Editing a minibinder against a Streptomyces maleylpyruvate isomerase N-terminal domain-containing protein

Target sequence: MSPEGMVGLRATIDDVRMVLRSLSGDEWAAPSAATGWSVKYVATHMADLLSILMSAVRGELDTDLGIEWLNDVHATERADWTPDDVLEDFTRQSAEALSVFDTL

Starting binder, 74 residues: DFLRASDRRAEEVLREGLDPDAVDAWYAIRLYDFRALATDERAREIFRRRYREFLAFAERRGYDPGPDAEEPLR

Modelled complex:
Amino acid sequence: MSPEGMVGLRATIDDVRMVLRSLSGDEWAAPSAATGWSVKYVATHMADLLSILMSAVRGELDTDLGIEWLNDVHATERADWTPDDVLEDFTRQSAEALSVFDTL
Amino acid sequence: DFLRASDRRAEEVLREGLDPDAVDAWYAIRLYDFRALATDERAREIFRRRYREFLAFAERRGYDPGPDAEEPLR
């Protein structure tokens, strides 16, 4: 277990949440620093990586599906989510992941 | 394209199993993704502060931050 890694991860997640909470609707739709990705898409993707981790923990990810493929499928499914939906999902998935890492 | 690197790193970690040190990799993954959100000067400064802490952590833990580790600070 890495206590310092946990401290850094928690702090980084808190800062991401702070940035996301500060964004206007126009800023959510704007291009991110990652070419070809909107800010909303980036935030959706960040939460999705954690949801995939949680599926693995629950024994519900029993295939060799590529993470990139899964993210693309989930991004399509979540395309209609509002910024508030995305932020709520990020917050929930982050809390669950941190709880899992605390037990490792 | 660094977000696809996050996908690839996450896949590697999950295939290796959730060992006690997996949190270090997720710390790194979160910073790679956070960089994508750093679109204005306030967000960039928040990101840079965390990234500097990550680099100090990586040095102490012997975690390899990858090639051109200083580039996100420029």

All structures and binding outcomes here are computed, not measured.

1. Changing binder leucine 3 to alanine, alanine 22 to lysine and phenylalanine 34 to leucine looks like a large downgrade in silico. In helix 2, Phe34 covers target Asp15, Val16 and Val19, whereas the smaller leucine keeps Val16 and shifts toward Thr12 and Met46. Ala3 loses target Ala34 and His45, and Lys22 finds no steady partner. Reduced hydrophobic coverage is a plausible cause.

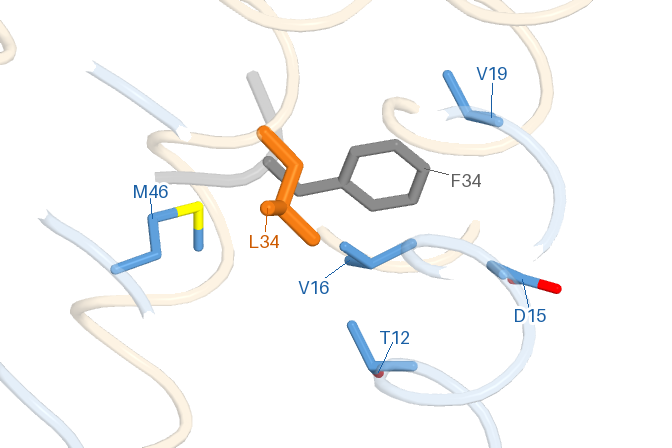
Binder phenylalanine 34 to leucine near target Asp15, Val16 and Val19, with the old side chain gray, the new one orange and target residues blue. In every panel, a dashed line is a polar contact in that particular model; some don't hold up in repeat predictions, and the text doesn't count them.

2. The variant with leucine 14 to valine, arginine 30 to glutamine and alanine 56 to glutamate gains predicted affinity and becomes the parent. In helix 2, Arg30 lies against target Leu9, Ile13 and Met46, while Gln30 contacts Leu9 and Leu50. Removing a charge from such greasy surroundings may help, though nothing isolates that edit. Val14, in helix 1, trades target Leu53 for Ala56 and Leu61, and Glu56 has no lasting contact.

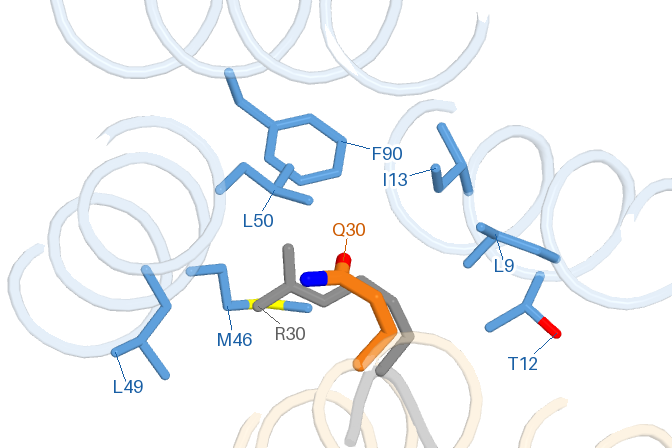
Binder arginine 30 to glutamine among target Leu9, Ile13, Met46 and Leu50.

3. Aspartate 7 to glutamate renders the binder stickier in the model, and is carried forward. This helix 1 residue keeps its hydrogen bond to target His45 and swaps the one to Asn71 for packing against both residues. The extra methylene seems to improve the fit enough to offset the nearby negative charge of target Glu68.

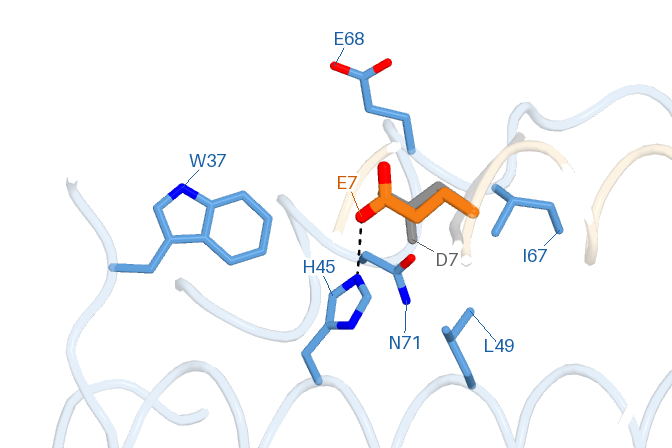
Binder aspartate 7 to glutamate beside target His45, Ile67, Glu68 and Asn71.

4. With valine 23 to alanine, aspartate 33 to asparagine and arginine 42 to glutamate, computed affinity declines relative to the parent, which stays. In helix 2, Ala23 gives up target Ser2, Gly5 and Met6, keeping Phe101 and picking up Met1. Asn33 preserves the hydrogen bond to target His45, and position 42 has little contact either way. Lost packing at 23 or lost charge at 33 could be responsible.

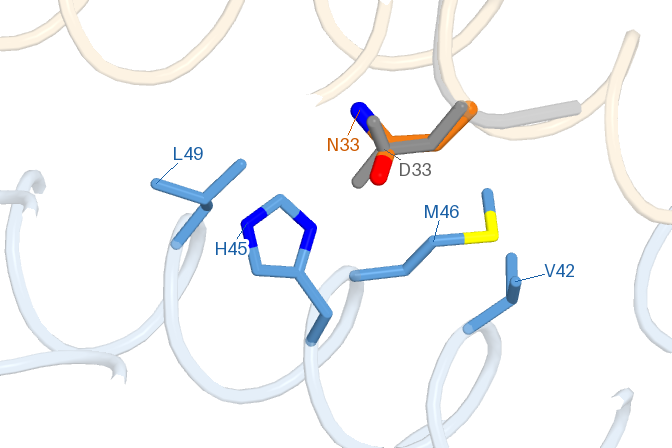
Binder aspartate 33 to asparagine next to target His45 and Met46.

5. If aspartate 1 to serine, tryptophan 26 to methionine, phenylalanine 57 to methionine and proline 67 to glutamate are introduced, binding is predicted to improve, so this becomes the parent. Met26, in helix 2, retains target Leu50, Leu53 and Phe101, exchanging Met54 and Ala97 for Leu9. A flexible side chain may settle into this hydrophobic patch better than a rigid ring. Binder Gln30 and Arg61 also gain hydrogen bonds, to the target's Met46 backbone and Ser2 respectively. Met57 keeps target Glu4 but loses Gly5, and positions 1 and 67 have no steady partners. The credit belongs to the set.

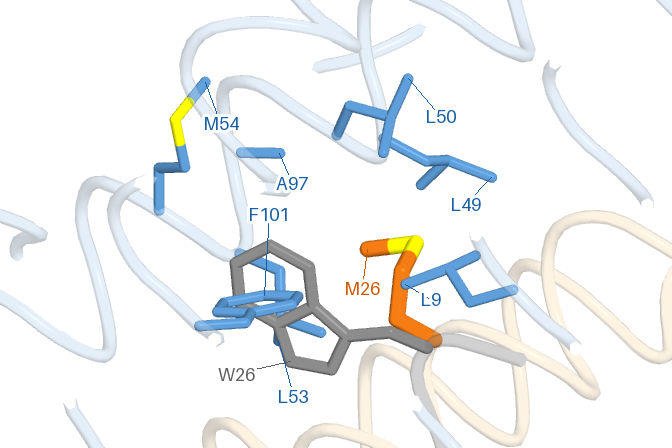
Binder tryptophan 26 to methionine among target Leu9, Leu50, Leu53 and Phe101.

6. In silico, aspartate 24 to methionine, phenylalanine 34 to histidine and arginine 50 to threonine look like a severe downgrade. The model cannot place this variant reliably, so only the parent's contacts offer clues. The edits remove side chains that hydrogen-bond to target Ser2, cover Val16 and Val19, and form a salt bridge with Asp15. Any of these losses might matter.

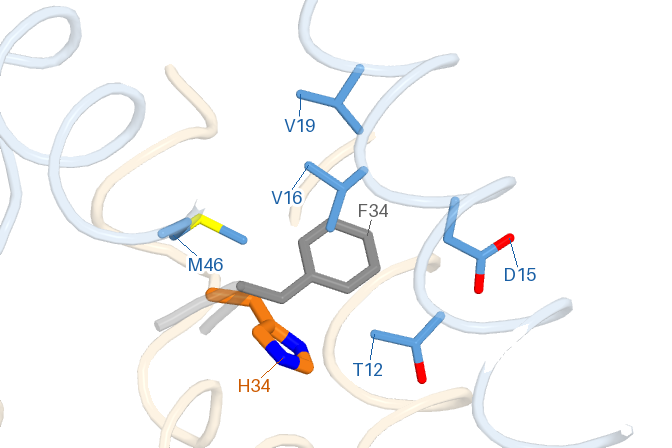
Binder phenylalanine 34 to histidine, with target Asp15, Val16 and Val19.

7. The variant with aspartate 24 to glutamate, arginine 60 to alanine and arginine 61 to alanine keeps its predicted affinity, and the parent stands. Glu24 still hydrogen-bonds to target Ser2, through its backbone. Trimming the helix 3 arginines removes a salt bridge to target Glu4 and a hydrogen bond to Ser2, suggesting that these polar links contribute little.

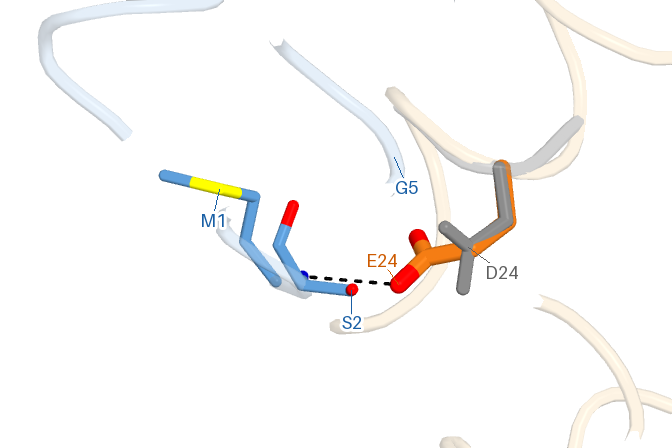
Binder aspartate 24 to glutamate near target Met1, Ser2 and Gly5.

8. Leucine 18 to isoleucine leaves the modelled binder no more or less sticky, and is not kept. From the loop after helix 1, both side chains rest on target Ala56 and Val57. This patch appears indifferent to where the chain branches.

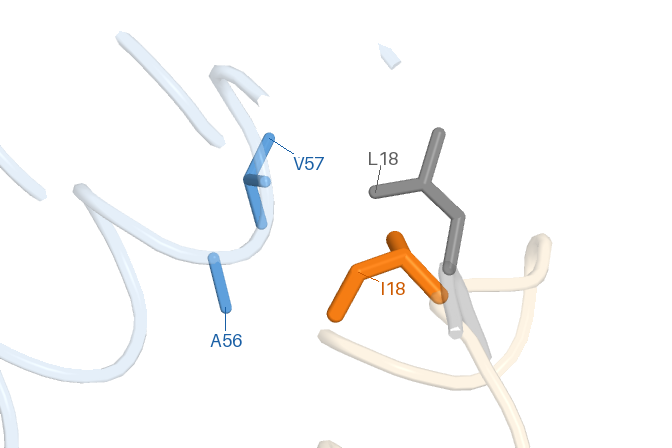
Binder leucine 18 to isoleucine against target Ala56 and Val57.

9. With tyrosine 27 to leucine, computed affinity is on par with the parent, which remains in place. This helix 2 position keeps target Gly8 and Leu9 and exchanges Gly5 for Thr12. Nonpolar coverage appears sufficient here, without a ring or hydroxyl.

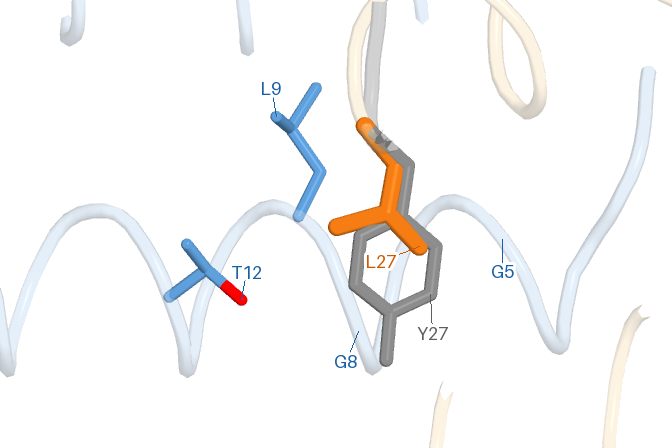
Binder tyrosine 27 to leucine over target Gly5, Gly8, Leu9 and Thr12.

10. If arginine 61 to glutamate is introduced, binding is expected to stay about the same, so the parent is retained. Glutamate still hydrogen-bonds to target Ser2, despite sitting near the like-charged Glu4. Tolerance of a charge reversal suggests that this position asks little of its side chain.

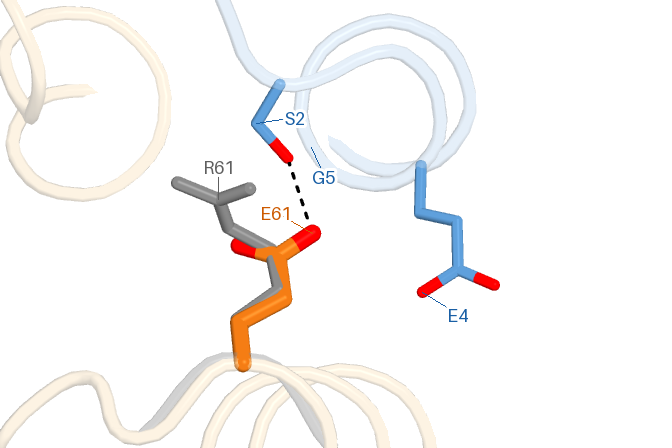
Binder arginine 61 to glutamate beside target Ser2 and Glu4.

11. Checked in silico, glutamate 7 to serine, glutamate 11 to phenylalanine, aspartate 33 to arginine and phenylalanine 34 to isoleucine amount to a major downgrade. No trustworthy arrangement emerges, so the new contacts are unknown. In the parent, Glu7 and Asp33 hydrogen-bond to target His45, Glu11 bonds to the Ile67 backbone, and Phe34 covers Val16 and Val19. Disturbing all these together may be too much.

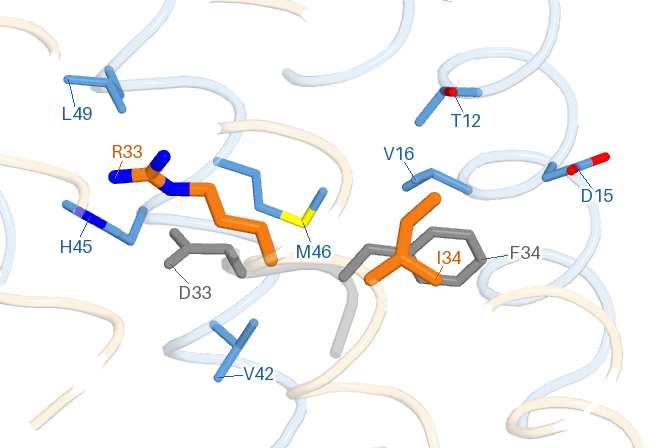
Binder aspartate 33 to arginine and phenylalanine 34 to isoleucine, with target Val16, His45 and Met46.

12. The variant with valine 13 to alanine, aspartate 33 to glutamate and alanine 38 to glutamate loses a great deal of predicted affinity and is dropped. Glu33 keeps target His45 and Met46 and extends to Leu49, while binder Gln30 stops packing against Met46 and Leu37 loses target Leu20. The longer side chain may nudge helix 2 out of place. Positions 13 and 38 hardly engage the target, but could affect the binder's fold.

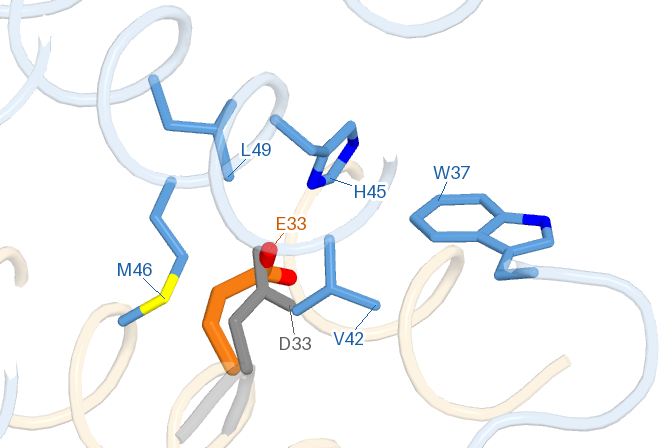
Binder aspartate 33 to glutamate near target His45, Met46 and Leu49.

13. Serine 6 to valine makes the binder much less sticky in the model, and is discarded. Ser6, in helix 1, only grazes target His45 and Leu49, and valine grazes just Leu49. Those contacts do not explain so large a drop. Valine's branching might crowd the site or unsettle the helix.

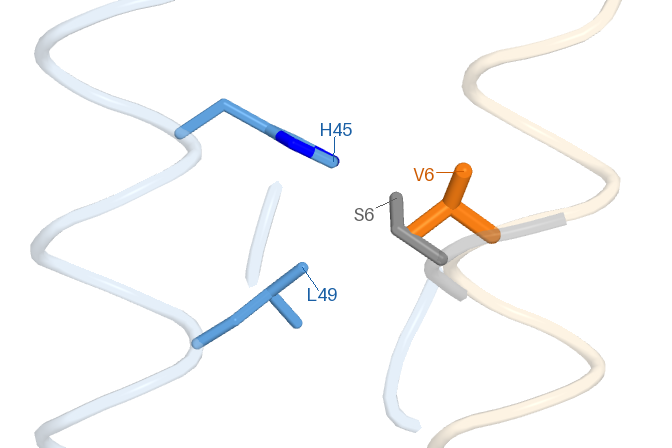
Binder serine 6 to valine beside target His45 and Leu49.

14. With leucine 3 to glycine, valine 14 to glutamate, phenylalanine 34 to isoleucine and arginine 50 to proline, computed affinity falls far below the parent's. The binding geometry is too uncertain to read. Glu14 puts a charge where valine meets target Leu61 and Thr63, and position 34 again loses its ring. Proline cannot form the salt bridge with target Asp15 and could disrupt helix 3.

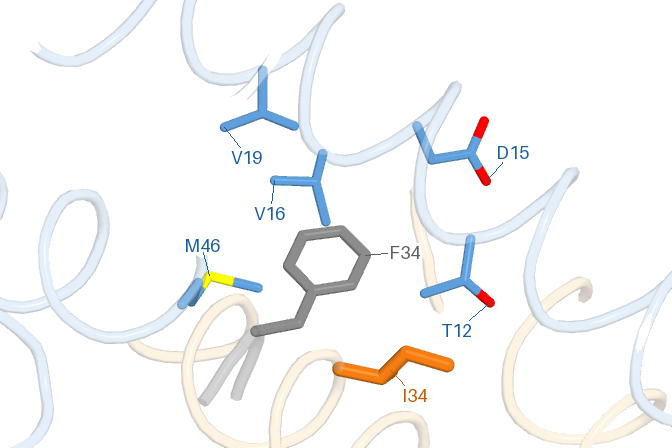
Binder phenylalanine 34 to isoleucine, laid onto the parent's pose near target Asp15, Val16 and Val19.

15. If leucine 18 to tyrosine, tyrosine 27 to glutamate, leucine 31 to tryptophan and arginine 61 to aspartate are introduced, binding is predicted to weaken sharply, so the parent stays. Tyr18 leaves target Ala56 and Val57 for Leu104. Glu27 hydrogen-bonds to target Thr12 but loses Gly5 and Leu9, Trp31 loses Thr12, and Asp61 loses Ser2. Since position 61 tolerates other edits, the lost nonpolar packing is the likelier cause.

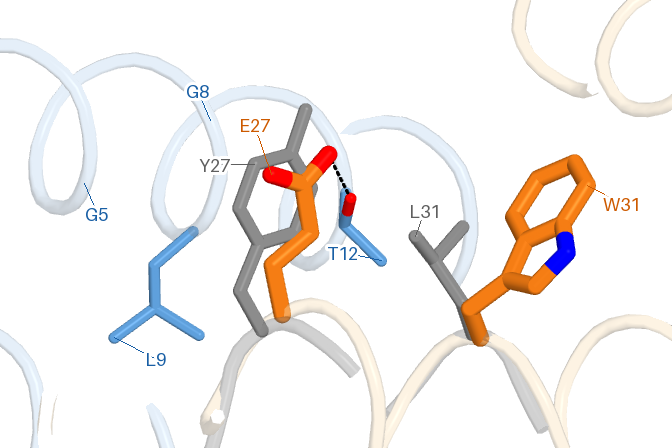
Binder tyrosine 27 to glutamate and leucine 31 to tryptophan near target Gly8, Leu9 and Thr12.

16. Leucine 18 to phenylalanine, glutamine 30 to histidine, arginine 60 to glutamate and arginine 61 to alanine look like a downgrade in silico, and are not kept. Phe18 adds target Leu104 to its contacts. His30 reaches target Thr12, Ile13 and Phe90, but loses Gln30's hydrogen bond to the Met46 backbone. The arginines' links to target Glu4 and Ser2 also go, as in variant 7. The new rings may fit poorly despite touching more of the target.

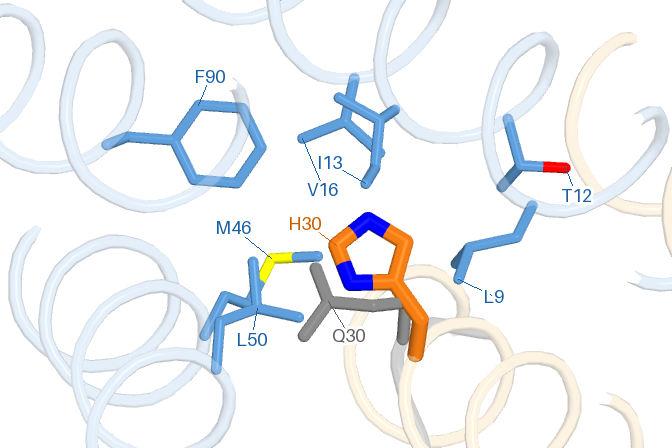
Binder glutamine 30 to histidine among target Leu9, Ile13, Met46 and Phe90.

The best design overall is variant 5, which also carries the edits from variants 2 and 3. It has a confidently modelled interface and is predicted to bind far better than the start.

Final sequence: SFLRASERRAEEVVREGLDPDAVDAMYAIQLYDFRALATDERAREIFRRRYREFLEMAERRGYDPGEDAEEPLR

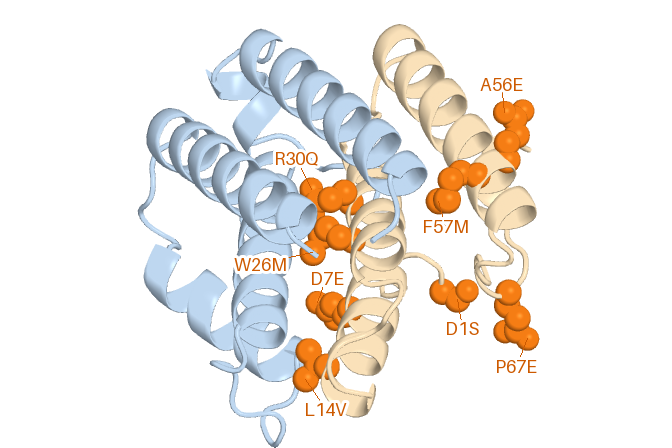
The final complex, with the target pale blue, the binder pale orange and side chains that differ from the start as orange spheres.

The predictions favor a largely nonpolar face on binder helix 2. That means valine at 23, methionine at 26, tyrosine or leucine at 27, leucine at 31 and 37, and phenylalanine at 34, together covering target residues such as Leu9, Val16, Leu20, Leu50 and Phe101. Aliphatic side chains at 14 and 18 extend the coverage.

Among polar contacts, they favor Glu7 and Asp33 at target His45, neutral Gln30 at the Met46 backbone, and Arg50 at Asp15. Binder positions 60 and 61 appear more forgiving.

Avoid valine at 6, and be wary of charges at 14 or 27 and rings at 18, 30 or 31. Every variant altering Asp33, Phe34 or Arg50 also fares worse in the model. Of these cautions, only the one at position 6 rests on an isolated edit.